# Fitting a minibinder to a phage gp6-like head-tail connector protein

The binder covers a mostly helical surface of the phage gp6-like head-tail connector protein, spanning a helix and loop near the target's N-terminus and helices further along its chain.

Target sequence: MITIDDVKAYLRIPYADDDTFITSLITAGYDYLRDAVDDFDDIYKANTIFAGKADLWVETMYVPPAYERREGAYDGENEMNYASRAMLTQLQLYKKG

Starting design, a 64-residue minibinder: MSKAEWDAKRREVNRRKVERWLDFFRNHPDFAGLSEEEIGELVVRQFFKEESRAEVREILEELA

All structures and effects here come from computation, and none from experiment. Every swap is in the binder, and each mutant is built on and compared with the current lead, initially the starting design.

## 1. R10K/F31D

Problem: What does R10K in helix 1 do when paired with F31D in the following loop?

Solution: Computed binding goes down, and the mutant cannot be placed reliably. R10 originally rests against target A9 and R12, and F31 against target Y82 and A83. Replacing a ring with a carboxylate may cost nonpolar contact, but either swap could be responsible.

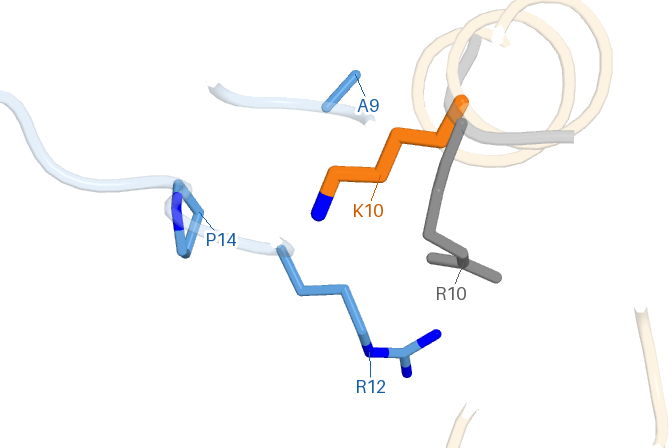
R10K laid onto the earlier design's pose near target A9, R12 and P14, with the old side chain gray, the new orange and the target blue. In every panel, a dashed line is a polar contact in that particular model; the discussion ignores those that don't recur across predictions.

## 2. Q46G

Problem: How does Q46G in helix 2 fare?

Solution: Predicted affinity decreases, and the binding position becomes uncertain. Glycine cannot make Q46's side-chain hydrogen bond to target N81, and may also loosen the helix.

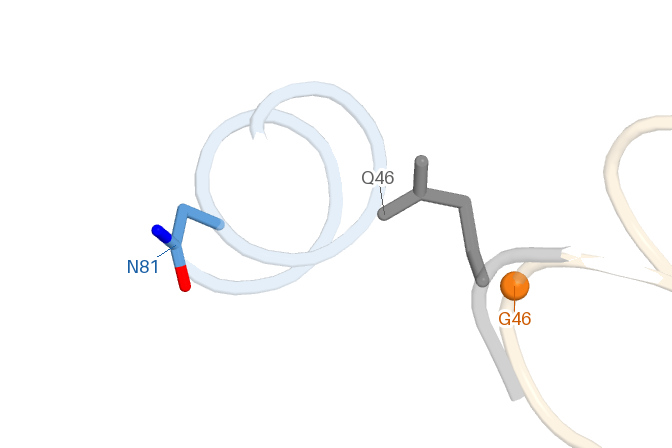
Q46G beside target N81.

## 3. D30L

Problem: What follows from the loop swap D30L?

Solution: The result is a predicted loss. D30 lies against target Y82 and hydrogen-bonds to it, whereas leucine only grazes Y82 and A86. The added hydrophobic surface apparently finds little to cover.

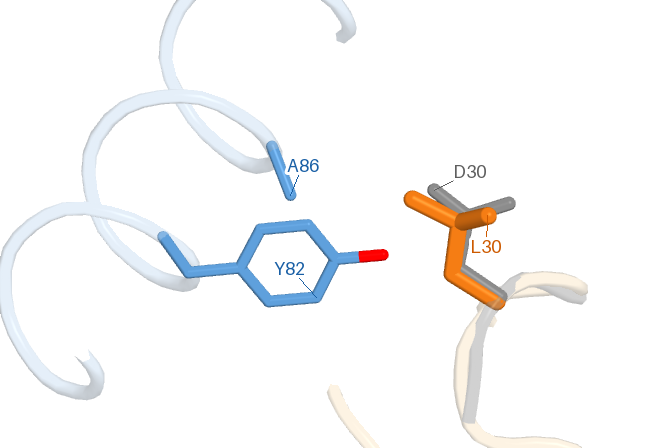
D30L with target Y82 and A86.

## 4. H28N

Problem: What does H28N do in the same loop?

Solution: It is expected to reduce affinity. H28 leans on target A86 and Q90, while the asparagine mutant has no dependable modelled position. In this design, the ring may help seat the loop.

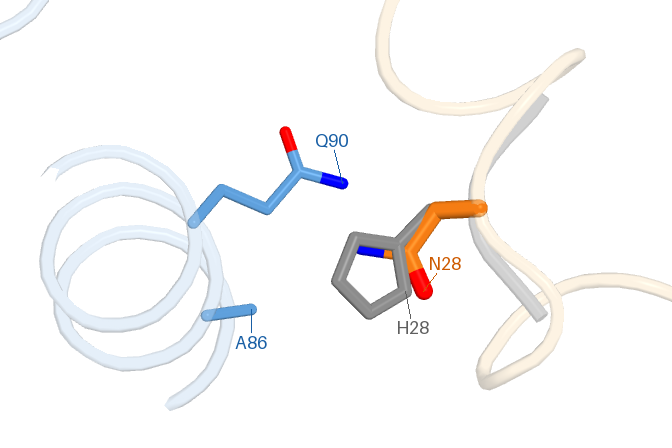
H28N near target A86 and Q90.

## 5. R10M

Problem: What is the effect of R10M in helix 1?

Solution: Computed binding drops sharply, with no trustworthy placement. R10 touches target A9 and R12, so methionine removes a close pairing of positive charges. Evidently, whatever arginine contributes outweighs that repulsion.

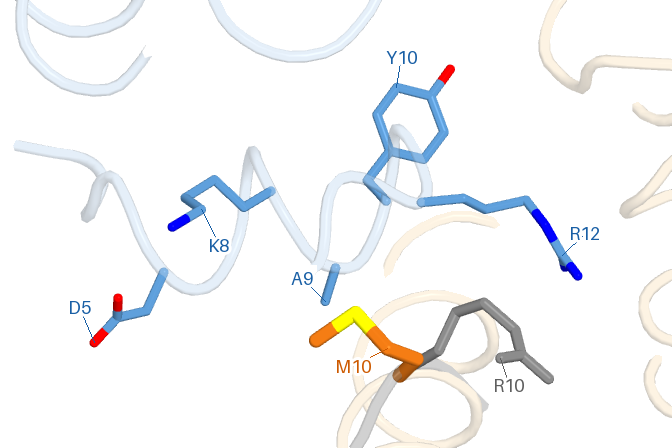
R10M laid onto the earlier design's pose near target A9, Y10 and R12.

## 6. K17L/D30E

Problem: How do K17L in helix 1 and D30E in the loop act together?

Solution: Predicted affinity increases, making this the current lead. L17 keeps lysine's packing against target Y10, E59 and T60, while binder R16 takes over the salt bridge to E59. E30 only brushes target Y82. Binder F47 gains contact with target M80, though F25 and F31 leave target A83. Leucine plausibly suits its partly nonpolar surroundings, but neither swap can be credited alone.

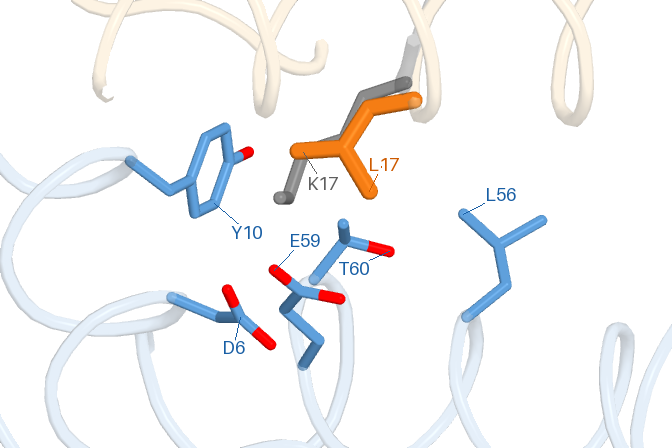
K17L among target Y10, L56, E59 and T60.

## 7. E30Q

Problem: What happens when E30Q neutralizes this loop position?

Solution: Computed binding is essentially unchanged, and E30 stays. Both side chains skim target Y82, which suggests the charge matters little.

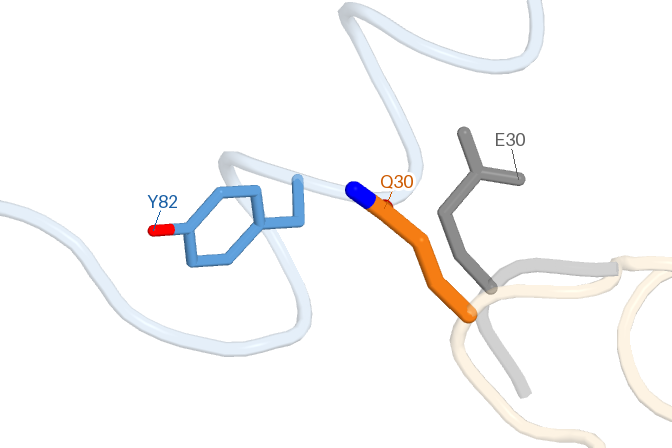
E30Q beside target Y82.

## 8. S52N

Problem: How does helix 3 respond to S52N?

Solution: Computed binding goes down. Asparagine keeps serine's hydrogen bond to target R12, packs against that residue and adds a bond to the backbone of target Y10. However, binder V13 loses contact with Y10, so the larger side chain may shift helix 1.

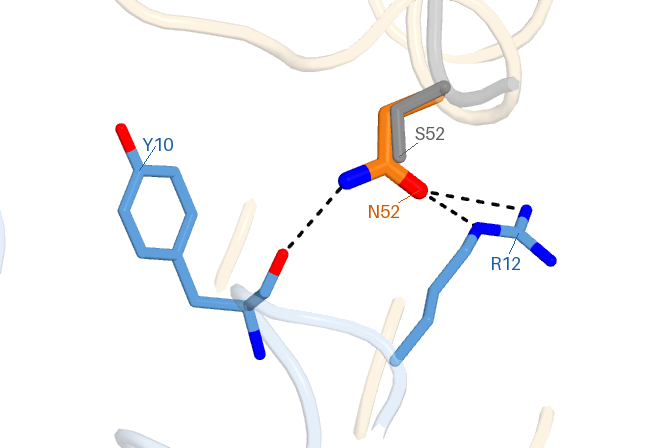
S52N with target Y10 and R12.

## 9. H28N

Problem: What does H28N do now that the binder carries K17L/D30E?

Solution: This time it brings a predicted gain and joins the current lead. Histidine's packing on target A86 and Q90 gives way to a glancing touch, which does not explain the result. A swap's effect can depend on the rest of the binder, perhaps here on nearby E30.

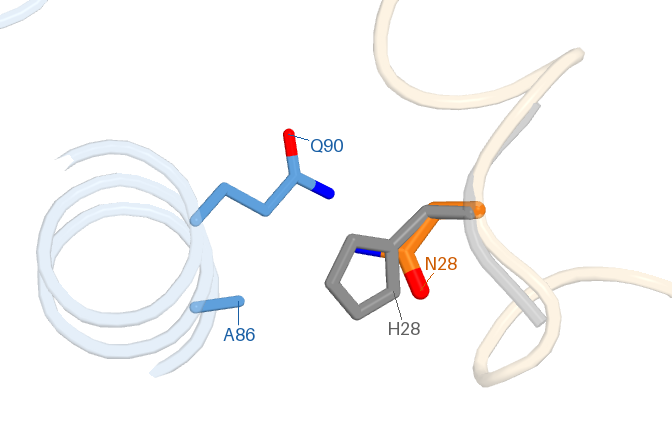
H28N alongside target A86 and Q90.

## 10. S52D

Problem: What comes of putting an acid in helix 3 with S52D?

Solution: Predicted affinity decreases steeply. Serine's hydrogen bond to target R12 becomes a salt bridge, but binder W6 loses target R12 and I13, and binder V13 loses target Y10. As with asparagine, a larger residue seems to disturb contacts elsewhere.

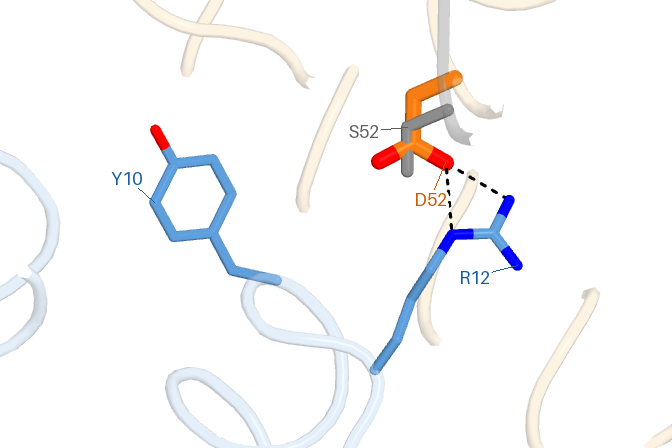
S52D with target Y10 and R12.

## 11. R10Q

Problem: How does the neutral, polar swap R10Q perform in helix 1?

Solution: It is expected to reduce affinity. Glutamine still touches target A9 and hydrogen-bonds to its backbone, but gives up arginine's contact with target R12. Arginine's reach may be worth more than the new bond.

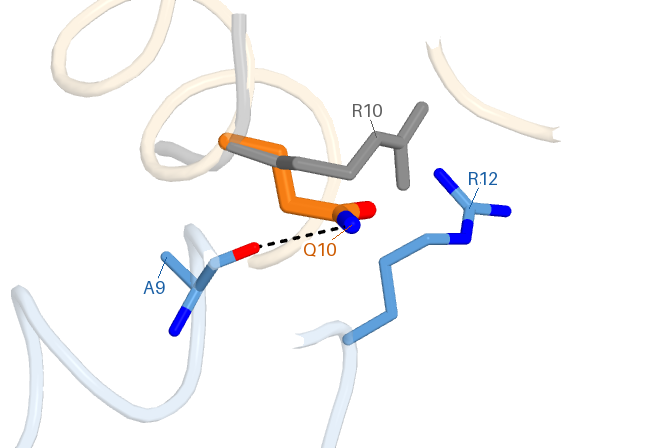
R10Q near target A9 and R12.

## 12. L42F/F47M

Problem: What do L42F and F47M do to helix 2?

Solution: The predicted loss is large, and the complex becomes uncertain. In the current lead, L42 contacts target E79, while F47 contacts target M80 and bonds through its backbone to target Y10. Added bulk at 42, the missing ring at 47, or both could be at fault.

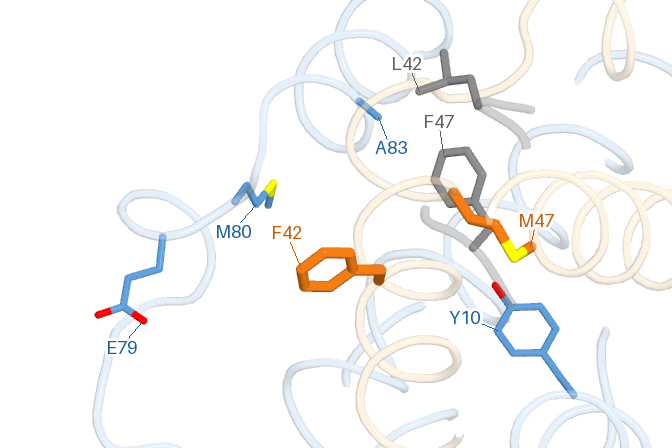
L42F/F47M with target Y10, E79, M80 and A83.

## 13. R16E

Problem: What follows the charge reversal R16E in helix 1?

Solution: Predicted affinity holds about level, and R16 stays. Its salt bridges to target D6 and E59 vanish, and glutamate finds no lasting partner, while binder F31 gains contact with target A86. Those bridges appear dispensable, perhaps because water competes for them.

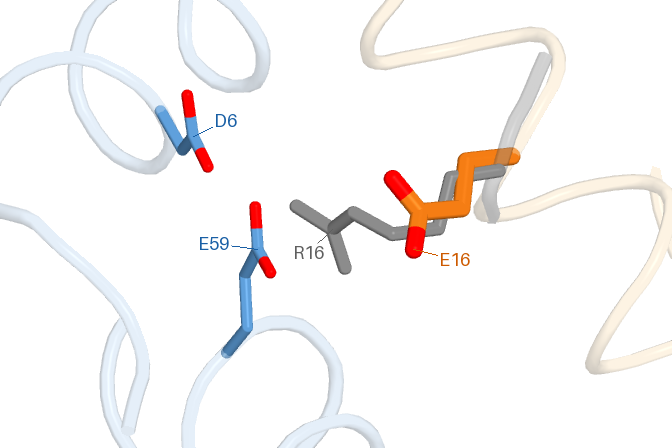
R16E near target D6 and E59.

## 14. L17F

Problem: How does L17F play out in helix 1?

Solution: Computed binding falls a long way, leaving no reliable pose. Leucine nestles against target Y10, E59 and T60, a space that also accepts flexible lysine. A rigid ring is probably too bulky.

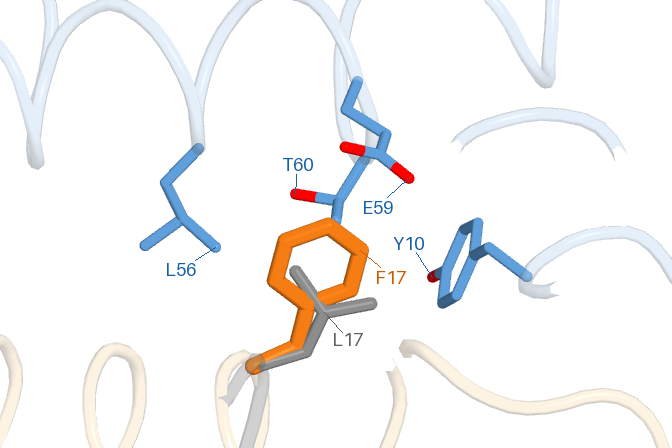
L17F among target Y10, L56, E59 and T60.

## 15. R20G

Problem: What does R20G, one helical turn further along, do?

Solution: It is expected to enhance affinity and enters the current lead. Arginine lies on target L56, which glycine hardly reaches, but binder L17 now packs there. Binder W21 gains target M87 and F47 gains target M61, although W6, W21 and K49 each lose some packing. Removing the long side chain may let hydrophobic neighbors settle better.

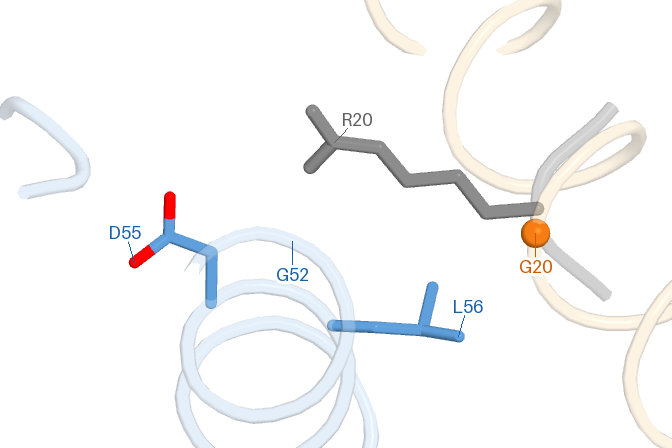
R20G near target G52, D55 and L56.

## 16. V13F/K49F

Problem: What results from V13F in helix 1 plus K49F in the loop before helix 3?

Solution: Predicted affinity decreases greatly, and the binder's placement is doubtful. V13 sits against target D6 and A9, and K49 hydrogen-bonds to the backbone of target L11. Crowding at 13 or a lost polar contact at 49 is plausible, but the effects cannot be separated.

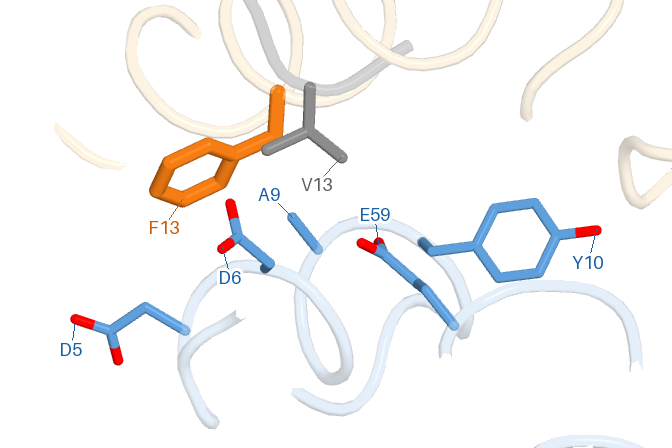
V13F near target D6, A9 and Y10.

## 17. N28L

Problem: How does the loop take N28L?

Solution: Computed binding hardly moves, so N28 remains. Asparagine lightly touches target Y82, A86 and Q90, and leucine is similarly distant from Y82 and Q90. Neither seems to bury much surface.

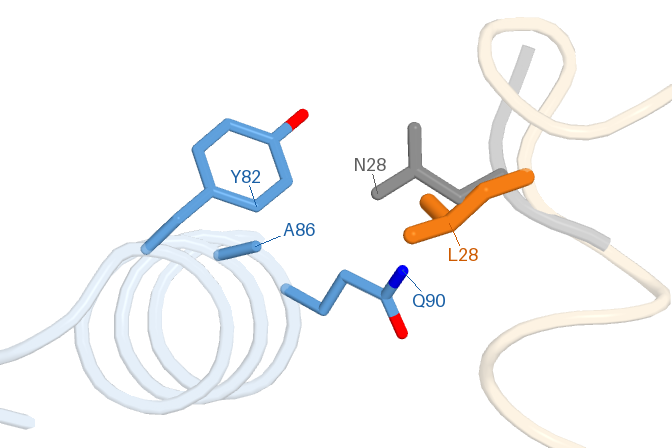
N28L with target Y82, A86 and Q90.

## 18. W6M/E30Y

Problem: What is the outcome of W6M in helix 1 with E30Y in the loop?

Solution: Together they give a large predicted loss. W6 covers target K8, A9, I13 and P14, whereas methionine makes no persistent contact. Y30 still packs against target Y82 but lacks the hydrogen bond E30 makes in the current lead. The vacated patch is a likely cause, though neither swap is isolated.

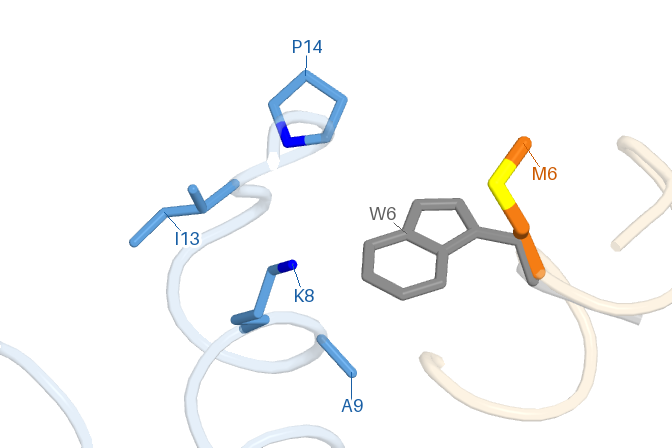
W6M near target K8, A9, I13 and P14.

## 19. W6F

Problem: What does W6F do at that same helix 1 position?

Solution: Computed binding goes up, and the swap is kept. Phenylalanine retains tryptophan's contacts with target K8, A9, I13 and P14 and adds R12. The smaller ring may fit this junction of helix and loop more snugly.

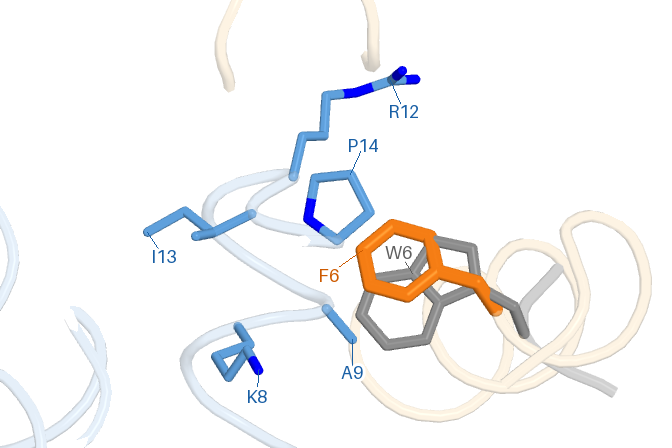
W6F against target K8, A9, R12, I13 and P14.

## What this target wants from a binder

The best design carries W6F/K17L/R20G/H28N/D30E. Its predicted affinity is far above the start's, and its interface is modelled with confidence.

Final sequence: MSKAEFDAKRREVNRRLVEGWLDFFRNNPEFAGLSEEEIGELVVRQFFKEESRAEVREILEELA

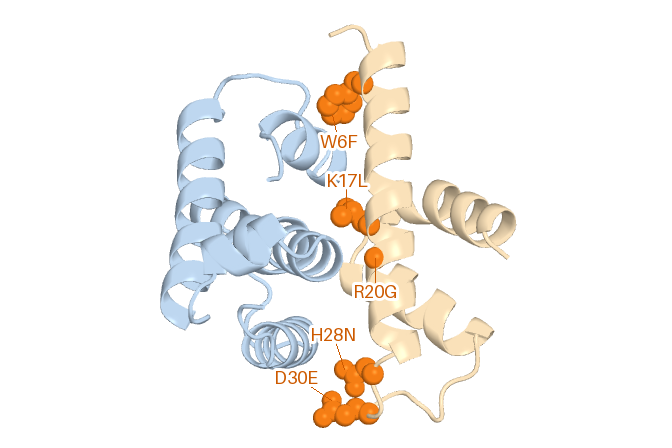
The final complex, with the target pale blue, the binder pale orange and changed side chains as orange spheres.

The predictions favor nonpolar packing along binder helix 1: a phenylalanine ring at 6 against target K8, A9 and R12 to P14, and leucine at 17 against target Y10, L56, E59 and T60. Binder W21 and F24, never varied, cover the area around target M87, while F47 rests on target M61 and A83. At binder position 20, glycine is preferred to arginine.

Among polar residues, the predictions favor keeping binder R10 despite the nearby target R12, and small S52 to hydrogen-bond with R12. Binder Q46 and K49 are also best retained, though the evidence for K49 comes from a paired swap. Charge at binder positions 16 and 30 appears to matter little, and the preference at 28 depends on the surrounding design.

The models argue against an aromatic ring at 17, asparagine or aspartate at 52, and, less certainly, enlarging V13 or giving up the rings at 6, 31 and 47. On this surface, a new hydrogen bond or salt bridge seems a poor trade for existing packing.